# Designing a minibinder against the TPR protein YrrB

A tyrosine stands out at this site, offering a binder both a ring to pack against and a hydroxyl for hydrogen bonding. It belongs to YrrB, a TPR repeat-containing protein from Nitrosocosmicus, paired here with a 76-residue minibinder. Every structure, gain, loss and tie below is a computational estimate, not a measurement.

Target, possibly a single domain: MFKINANYFKNRYKDVGNESSITDQTISLGELVRYGEKEASRNNFEKALDIFDKVIRLDPTFDSAYGDKALVFDKMGILDESLKMYSKALEINPKNRITWHNMGLTLIKKKRVDEAINCFDKAISIDKNYSKAWYNKGRCLEMQGNLENAQICLTKAKKLDPFLFSKVKLK

Starting binder: PKDLDDAEFVSLVRKAYKAYERARFAARGTGVKLDTEDFVKNYLRDNGIDISDEQFEELVDAVKIAVFLYGDRYID

The predicted pose of the binder on its target:
């Protein structure tokens, strides 16, 4: 495969396809990550992972690429690899509340409830109004039988976003 | 139909995604399956928004990407 670096890609993925057109267009690493995210959103997981790996080879500190790999691994059910990638993303950027929250959810799938609560607390410490993190912390506390503290968290979540407690309306 | 400028389109993406996120969250545990394209189509109709077929496809893709990035992941 050819080598890719930040200066190799400039912008847009337009394919002009003729000899007068540029087939060696360069895009930013951010744009390349965006293509990987589009593939992942279409469930093209192996292609998405390949794209994110190219970003990481070009810049090993590009934290969103690790976070995106973690999301893909989680959707594939490869939970240990997902947690490894979340940890790497947080080493690079420990202030990403969404990454903390998502790591917590993956830990719940592995029944590691205390560690999940710690992740939700980290997300809340970054953004005290992160309603989804309050909600999921409250649900973890319910799972542990800590109903009084669960209610405190769920009351906070409801105050921040009442729709977390809405039911689906028919039609 | 009229193409939205970039700021209008981004605003529409944010609003449509937020509505979709809330619908998906409310549907959890009910067996109801939501389709992104159908939801966006109904959202545009219900809000009187008329855009080109091209921007409709872009909006659906943008909502799917937002679900991947920020989607309703929660404890059952």
């Amino acid at each position: 495969m050819f080598k890719i670096n930040a200066n190799y890609f400039k912008n847009r993925y337009k394919d002009v396809g003729n000899e007068s057109s540029i087939t060696d267009q360069t895009i930013s690493l951010g744009e390349l990550v965006r293509y990987g995210e589009k593939e992942a959103s279409r469930n093209n997981f192996e292609k998405a992972l390949d794209i994110f790996d190219k970003v990481i080879r070009l810049d090993p500190t590009f934290d969103s690429a690790y976070g995106d790999k973690a999301l893909v691994f989680d959707k594939m059910g490869i939970l240990d690899e997902s947690l490894k990638m979340y940890s790497k993303a947080l080493e690079i950027n420990p202030k990403n509340r969404i990454t903390w929250h998502n790591m917590g959810l993956t830990l719940i799938k592995k029944k590691r409830v205390d560690e999940a609560i710690n992740c939700f607390d980290k997300a809340i410490s970054i953004d005290k109004n992160y309603s989804k993190a309050w909600y999921n912390k409250g649900r973890c506390l319910e799972m542990q039988g800590n109903l009084e503290n669960a209610q405190i968290c769920l009351t906070k979540a409801k105050k921040l976003d009442p729709f977390l407690f809405s039911k689906v309306k028919l039609k | 139909p009229k193409d939205l400028d970039d700021a209008e389109f981004v605003s529409l993406v944010r609003k449509a995604y937020k509505a979709y996120e809330r619908a998906r969250f409310a549907a959890r545990g009910t067996g109801v399956k939501l389709d992104t394209e159908d939801f966006v189509k109904n959202y545009l109709r219900d809000n009187g928004i008329d855009i080109s077929d091209e921007q409709f496809e872009e909006l659906v893709d943008a909502v799917k990407i937002a679900v991947f990035l920020y989607g309703d992941r929660y404890i059952d």

Each candidate carries script-chosen replacements in the binder and is compared with the template, the best design so far.

## Helix 3 and the C-terminal tail

The first candidate combines p.Phe25Leu in helix 1, p.Phe68Ile and p.Tyr70Met in helix 3, and p.Asp76Asn in the tail, and predicted affinity falls sharply. In the template, binder Phe25 lies on the target's Tyr135 and Leu164, while Phe68 fills a pocket lined by target Glu37, Ala40, Ser41, Asp68, Leu71, Val72 and Lys75. Binder Tyr70 meets target Ile98, and the backbone of Asp76 bonds to target Arg139. The candidate has no reliable pose. Removing so much aromatic surface is a plausible cause, but the replacements cannot be judged separately.

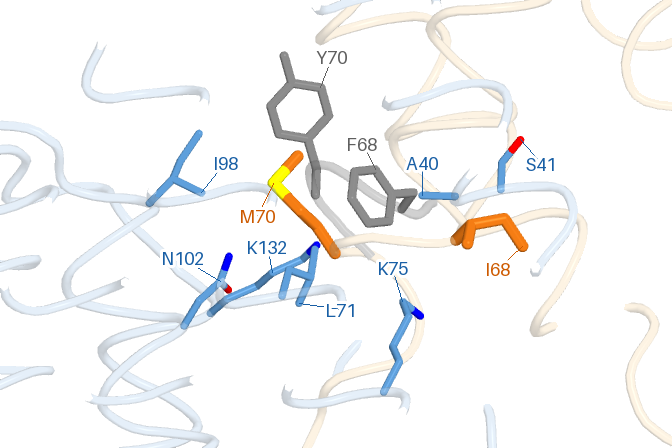
Replacements p.Phe68Ile and p.Tyr70Met near Leu71, Lys75 and Ile98, with old side chains gray, new ones orange and target residues blue. Each close-up shows one of several predicted models, with close polar atoms joined by dashes; some don't hold up in repeat predictions, and the text doesn't count them.

With p.Arg73Asn in the tail, the modelled interaction gets stronger. The arginine rests on target Leu105, whereas the asparagine's backbone hydrogen-bonds to target Asn136. A shorter, neutral residue may let the tail settle more closely. This candidate becomes the template.

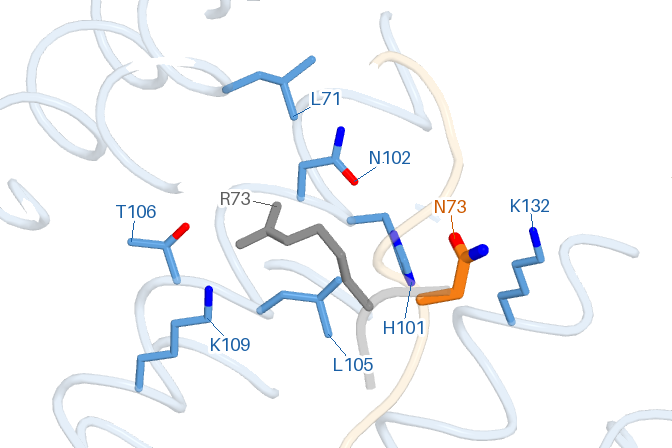
Replacement p.Arg73Asn near target Asn102, Leu105 and Lys132.

Next come p.Asp6Arg in helix 1, p.Arg28Leu in the following loop, and p.Phe68Asp and p.Leu69Glu in helix 3, together scoring far below the template. No dependable pose emerges. Leucine cannot make binder Arg28's hydrogen bonds, including one to target Tyr135. Binder Phe68 and Leu69 both pack on target Glu37, so acids there probably bring repulsion as well as lost packing.

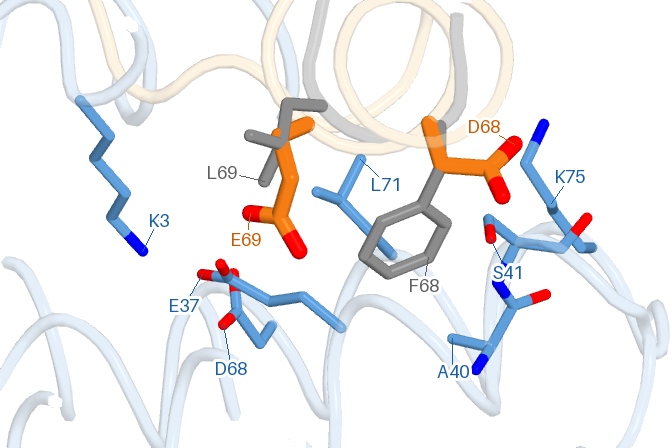
Replacements p.Phe68Asp and p.Leu69Glu, overlaid on the earlier pose near target Glu37, Asp68 and Leu71.

## Helix 1 and the helix 3 pocket

Helix 1's p.Lys18Arg leaves predicted affinity essentially unchanged. The lysine only grazes target Asp161, while arginine forms a salt bridge with it. However, binder Phe9 and Val10 lose packing near the target's N terminus, which may offset the gain. The template keeps lysine.

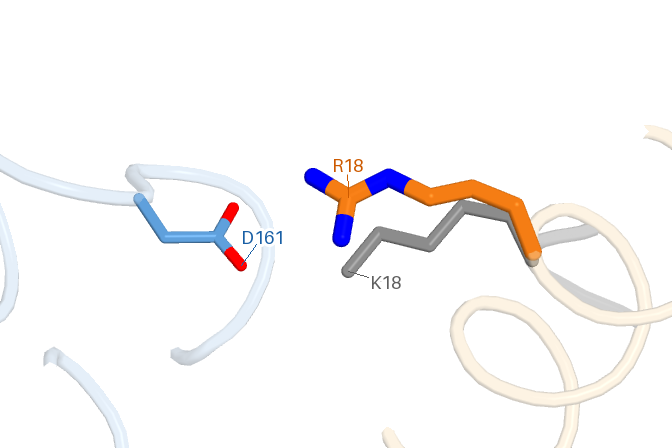
Replacement p.Lys18Arg beside target Asp161.

A candidate with p.Arg14Phe in helix 1, p.Lys64Asn and p.Phe68Tyr in helix 3, and p.Asn73Gln in the tail is expected to be a much weaker binder. Its Phe14 finds no steady partner, and Asn64, like the lysine, only brushes target Ser41. Binder Tyr68 bonds to the backbone of target Asp68 but loses Val72, while Gln73 keeps the bond to target Asn136. Elsewhere, the salt bridge from binder Glu58 to target Arg12 disappears. The loss cannot be assigned to one replacement.

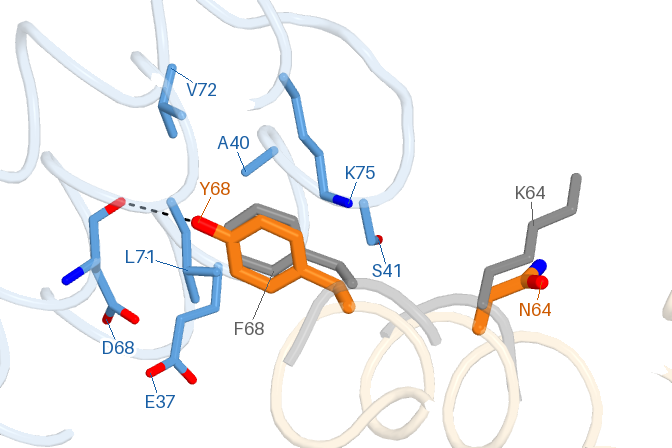
Replacements p.Phe68Tyr and p.Lys64Asn near target Ser41, Asp68 and Val72.

Combining p.Ala26Ser in helix 1, p.Glu58Met and p.Phe68Met in helix 3, and p.Asp76Thr in the tail is predicted to weaken binding greatly. The model cannot place this binder with confidence. Methionine has neither Glu58's charge for target Arg12 nor Phe68's flat ring for the pocket, and serine adds polarity where Ala26 packs on target Lys167 and Val168. Any of these could contribute.

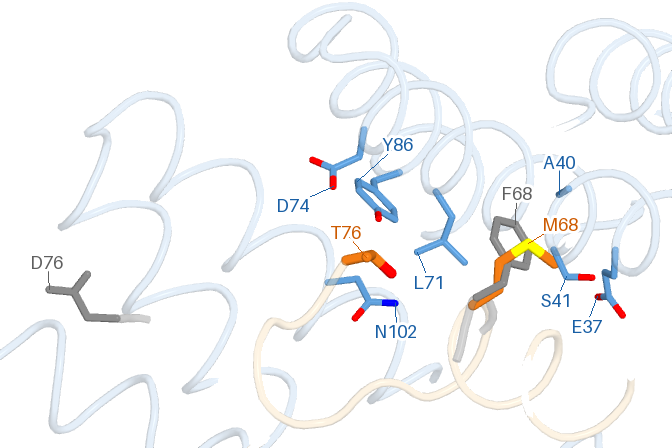
Replacements p.Phe68Met and p.Asp76Thr, overlaid on the earlier pose with target Glu37, Leu71 and Asn102.

For p.Arg22Ile in helix 1, predicted affinity falls. Both side chains pack on target Phe163, and binder Asp6 even gains a salt bridge to target Lys10, so the contacts do not explain the drop.

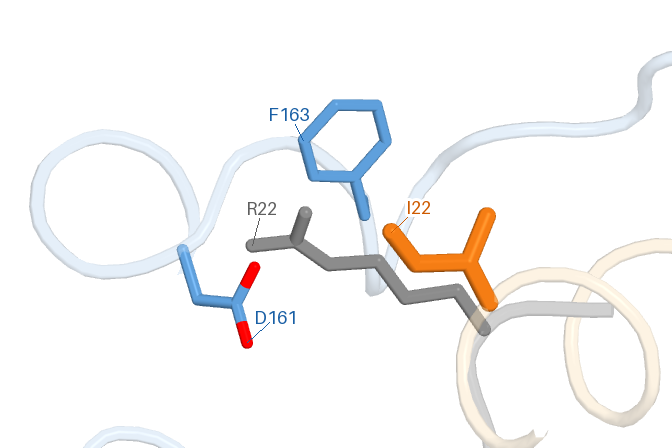
Replacement p.Arg22Ile beside target Asp161 and Phe163.

Early in helix 1, p.Ala7Asp scores about level with the template and is not kept. Alanine has no steady target contact and aspartate merely skims target Ala6, suggesting a peripheral position.

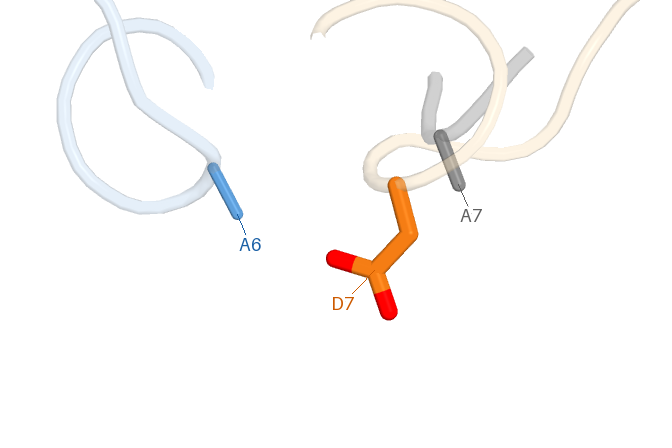
Replacement p.Ala7Asp beside target Ala6.

On its own, helix 3's p.Phe68Leu makes the modelled interaction far weaker. Phenylalanine spans the pocket from target Glu37 to Lys75, but leucine yields no trustworthy pose. Hydrophobicity alone seems insufficient, and the ring's size and shape probably matter.

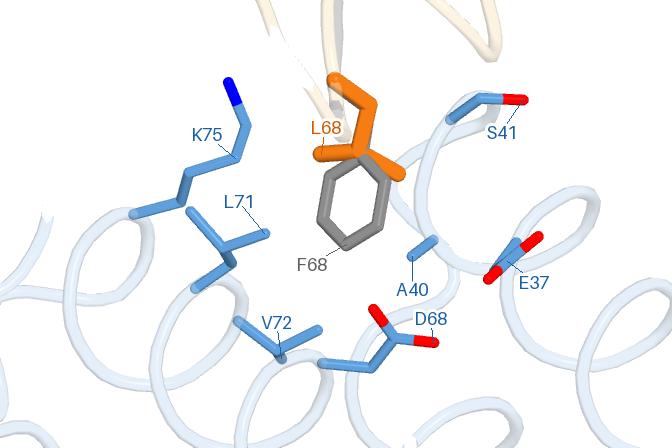
Replacement p.Phe68Leu among target Glu37, Ala40, Leu71 and Val72.

Back in helix 1, p.Arg22Leu scores below the template. Leucine, like arginine, packs on target Phe163. Nearby, though, binder Phe25 loses target Tyr135, and binder Ala26 loses its backbone bond to target Val168. Arginine's charge may suit the neighborhood of target Asp161, but this template shows no salt bridge from position 22 to support that.

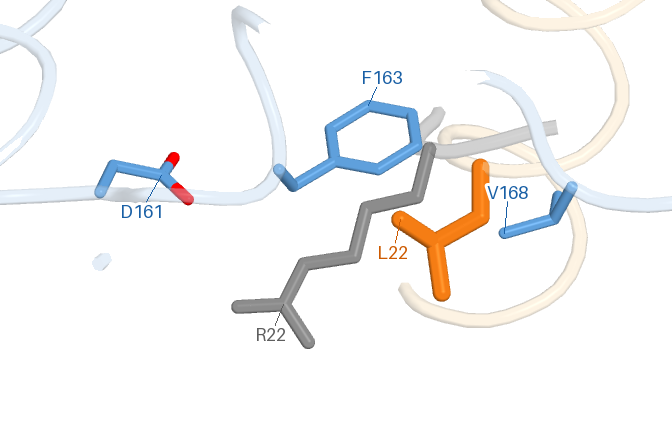
Replacement p.Arg22Leu with target Asp161, Phe163 and Val168.

Taken alone, p.Phe68Tyr in helix 3 is predicted to weaken binding considerably. Tyrosine keeps the ring's packing partners and adds a hydrogen bond to the backbone of target Asp68, yet the distant bond between binder Ala26 and target Val168 disappears. Accommodating the hydroxyl may shift the binder or cost more in lost hydration than the new bond repays.

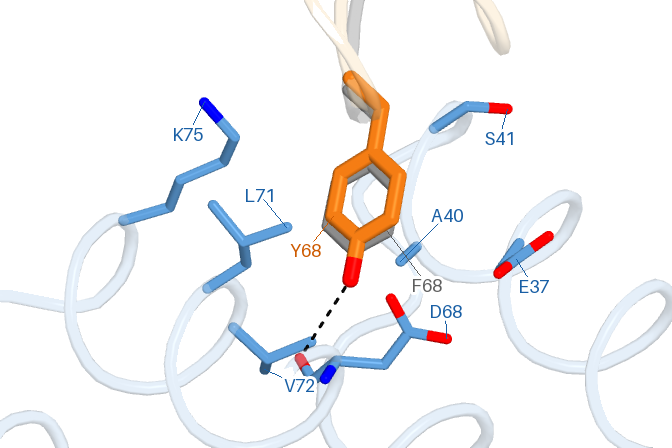
Replacement p.Phe68Tyr among target Asp68, Leu71, Val72 and Lys75.

## The target's N-terminal region and the flanking contacts

Predicted affinity drops steeply with p.Arg14Lys and p.Ala27Leu in helix 1, p.Ala62Gly in helix 3, and p.Asn73Lys in the tail. No convincing pose remains. Binder Arg14 and Ala27 make only light contacts in the template, but Ala62 packs on target Phe9 and Asn73 bonds to target Asn136. Glycine removes a methyl group and may loosen the helix, while lysine returns a long, charged side chain to the tail. Their separate effects are unknown.

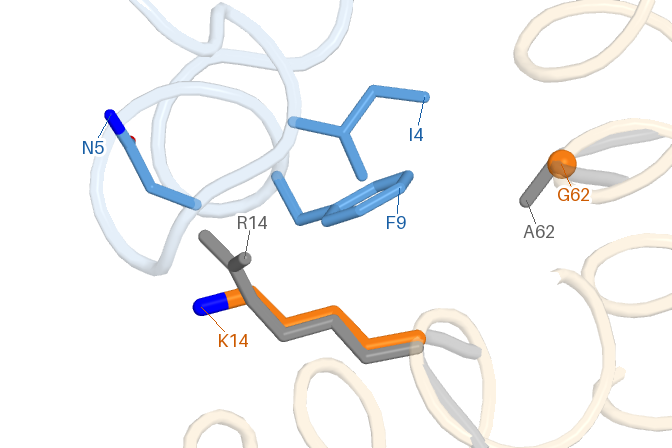
Replacements p.Arg14Lys and p.Ala62Gly, overlaid on the earlier pose near target Ile4, Asn5 and Phe9.

Another candidate joins p.Ala16Ile, p.Tyr17Phe and p.Arg22Ile in helix 1 with p.Ala66Leu in helix 3, and it is expected to be a stronger binder. Its Ile16 and Phe17 have no steady target contacts. Binder Ile22 now reaches target Leu164 as well as Phe163, and Phe25 gains target Phe165. Where Ala66 only brushes target Ile4, Leu66 packs on target Phe9. Broader hydrophobic contact may explain the gain, though no replacement can take sole credit. Since Ile22 alone scores lower, context evidently matters. All four pass into the new template.

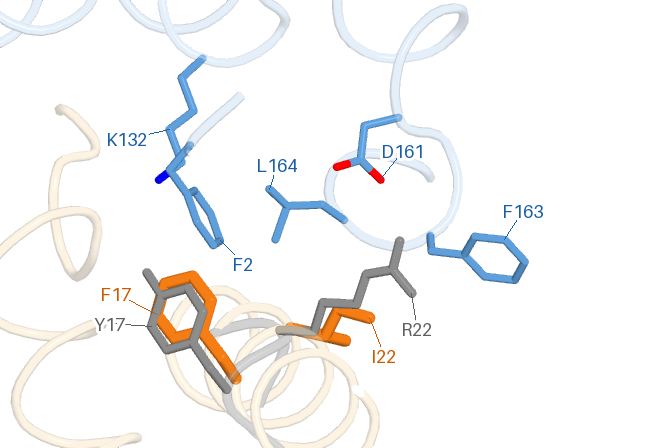
Replacements p.Arg22Ile and p.Tyr17Phe near target Lys132, Phe163 and Leu164.

With p.Ala62Asp in helix 3, the modelled interaction gets weaker. Aspartate trades alanine's packing on target Phe9 for a salt bridge to target Arg34. The binder's own Phe9 also loses that target ring, and binder Asp6 loses target Ala6 and Lys10. A charge seems to disturb this hydrophobic cluster.

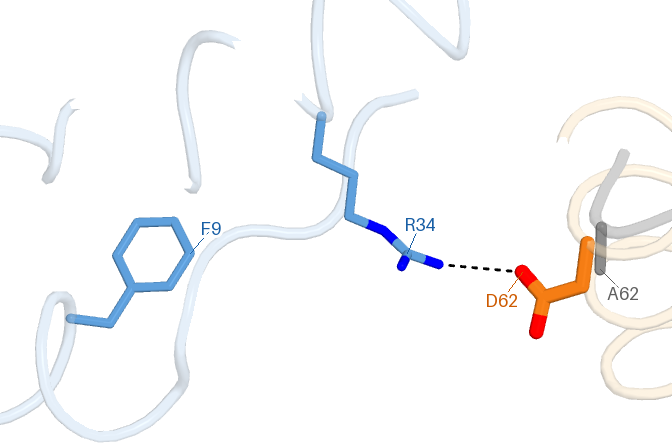
Replacement p.Ala62Asp with target Phe9 and Arg34.

Also in helix 3, p.Tyr70Ser lowers predicted affinity. Tyrosine packs on target Phe2, Ile4 and Ile98, with a backbone bond to target Lys132. Serine makes only glancing contacts and is probably too small to cover this patch.

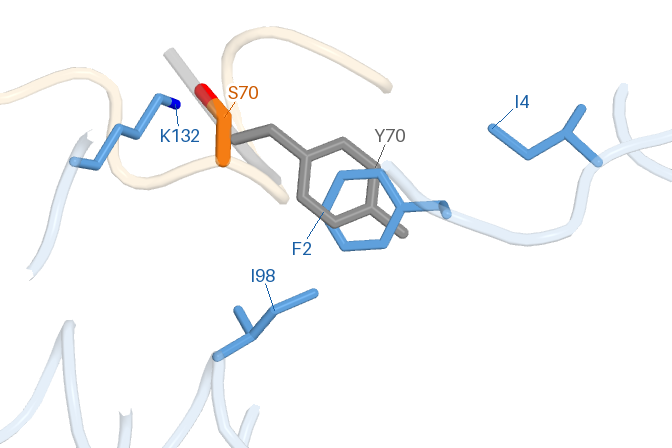
Replacement p.Tyr70Ser among target Phe2, Ile4, Ile98 and Lys132.

## The whole interface

The best design carries p.Ala16Ile, p.Tyr17Phe, p.Arg22Ile, p.Ala66Leu and p.Arg73Asn. Its interface is confidently modelled, and it is predicted to bind far more strongly than the starting binder.

Final binder: PKDLDDAEFVSLVRKIFKAYEIARFAARGTGVKLDTEDFVKNYLRDNGIDISDEQFEELVDAVKILVFLYGDNYID

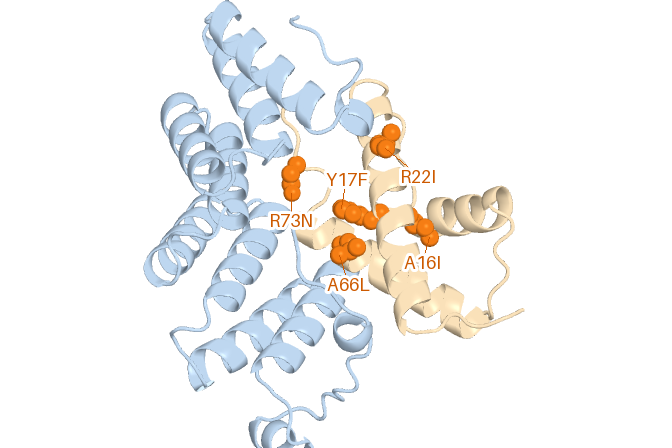
The final complex, with the target pale blue, the binder pale orange and side chains that differ from the start as orange spheres.

Above all, the predictions favor phenylalanine at binder position 68, in the pocket around target Leu71 and Val72. They also favor a large side chain like Tyr70 over target Phe2, Ile4 and Ile98, and asparagine at 73, its backbone bonded to target Asn136. Around target Phe9, they prefer nonpolar Ala62, accompanied in the best design by Leu66.

In that model, binder Phe25, Tyr74 and Ile75 cover the surface around target Tyr135 and Asn136. Binder Lys18 pairs with target Asp161, Glu21 with target Lys132, and Asp61 with target Lys38 and Arg42. None of these is shown to be essential individually.

The predictions argue against leucine or tyrosine at 68, serine at 70, aspartate at 62, and isoleucine or leucine at 22 without supporting changes. They favor preserving close packing over adding a salt bridge or hydrogen bond that disturbs it.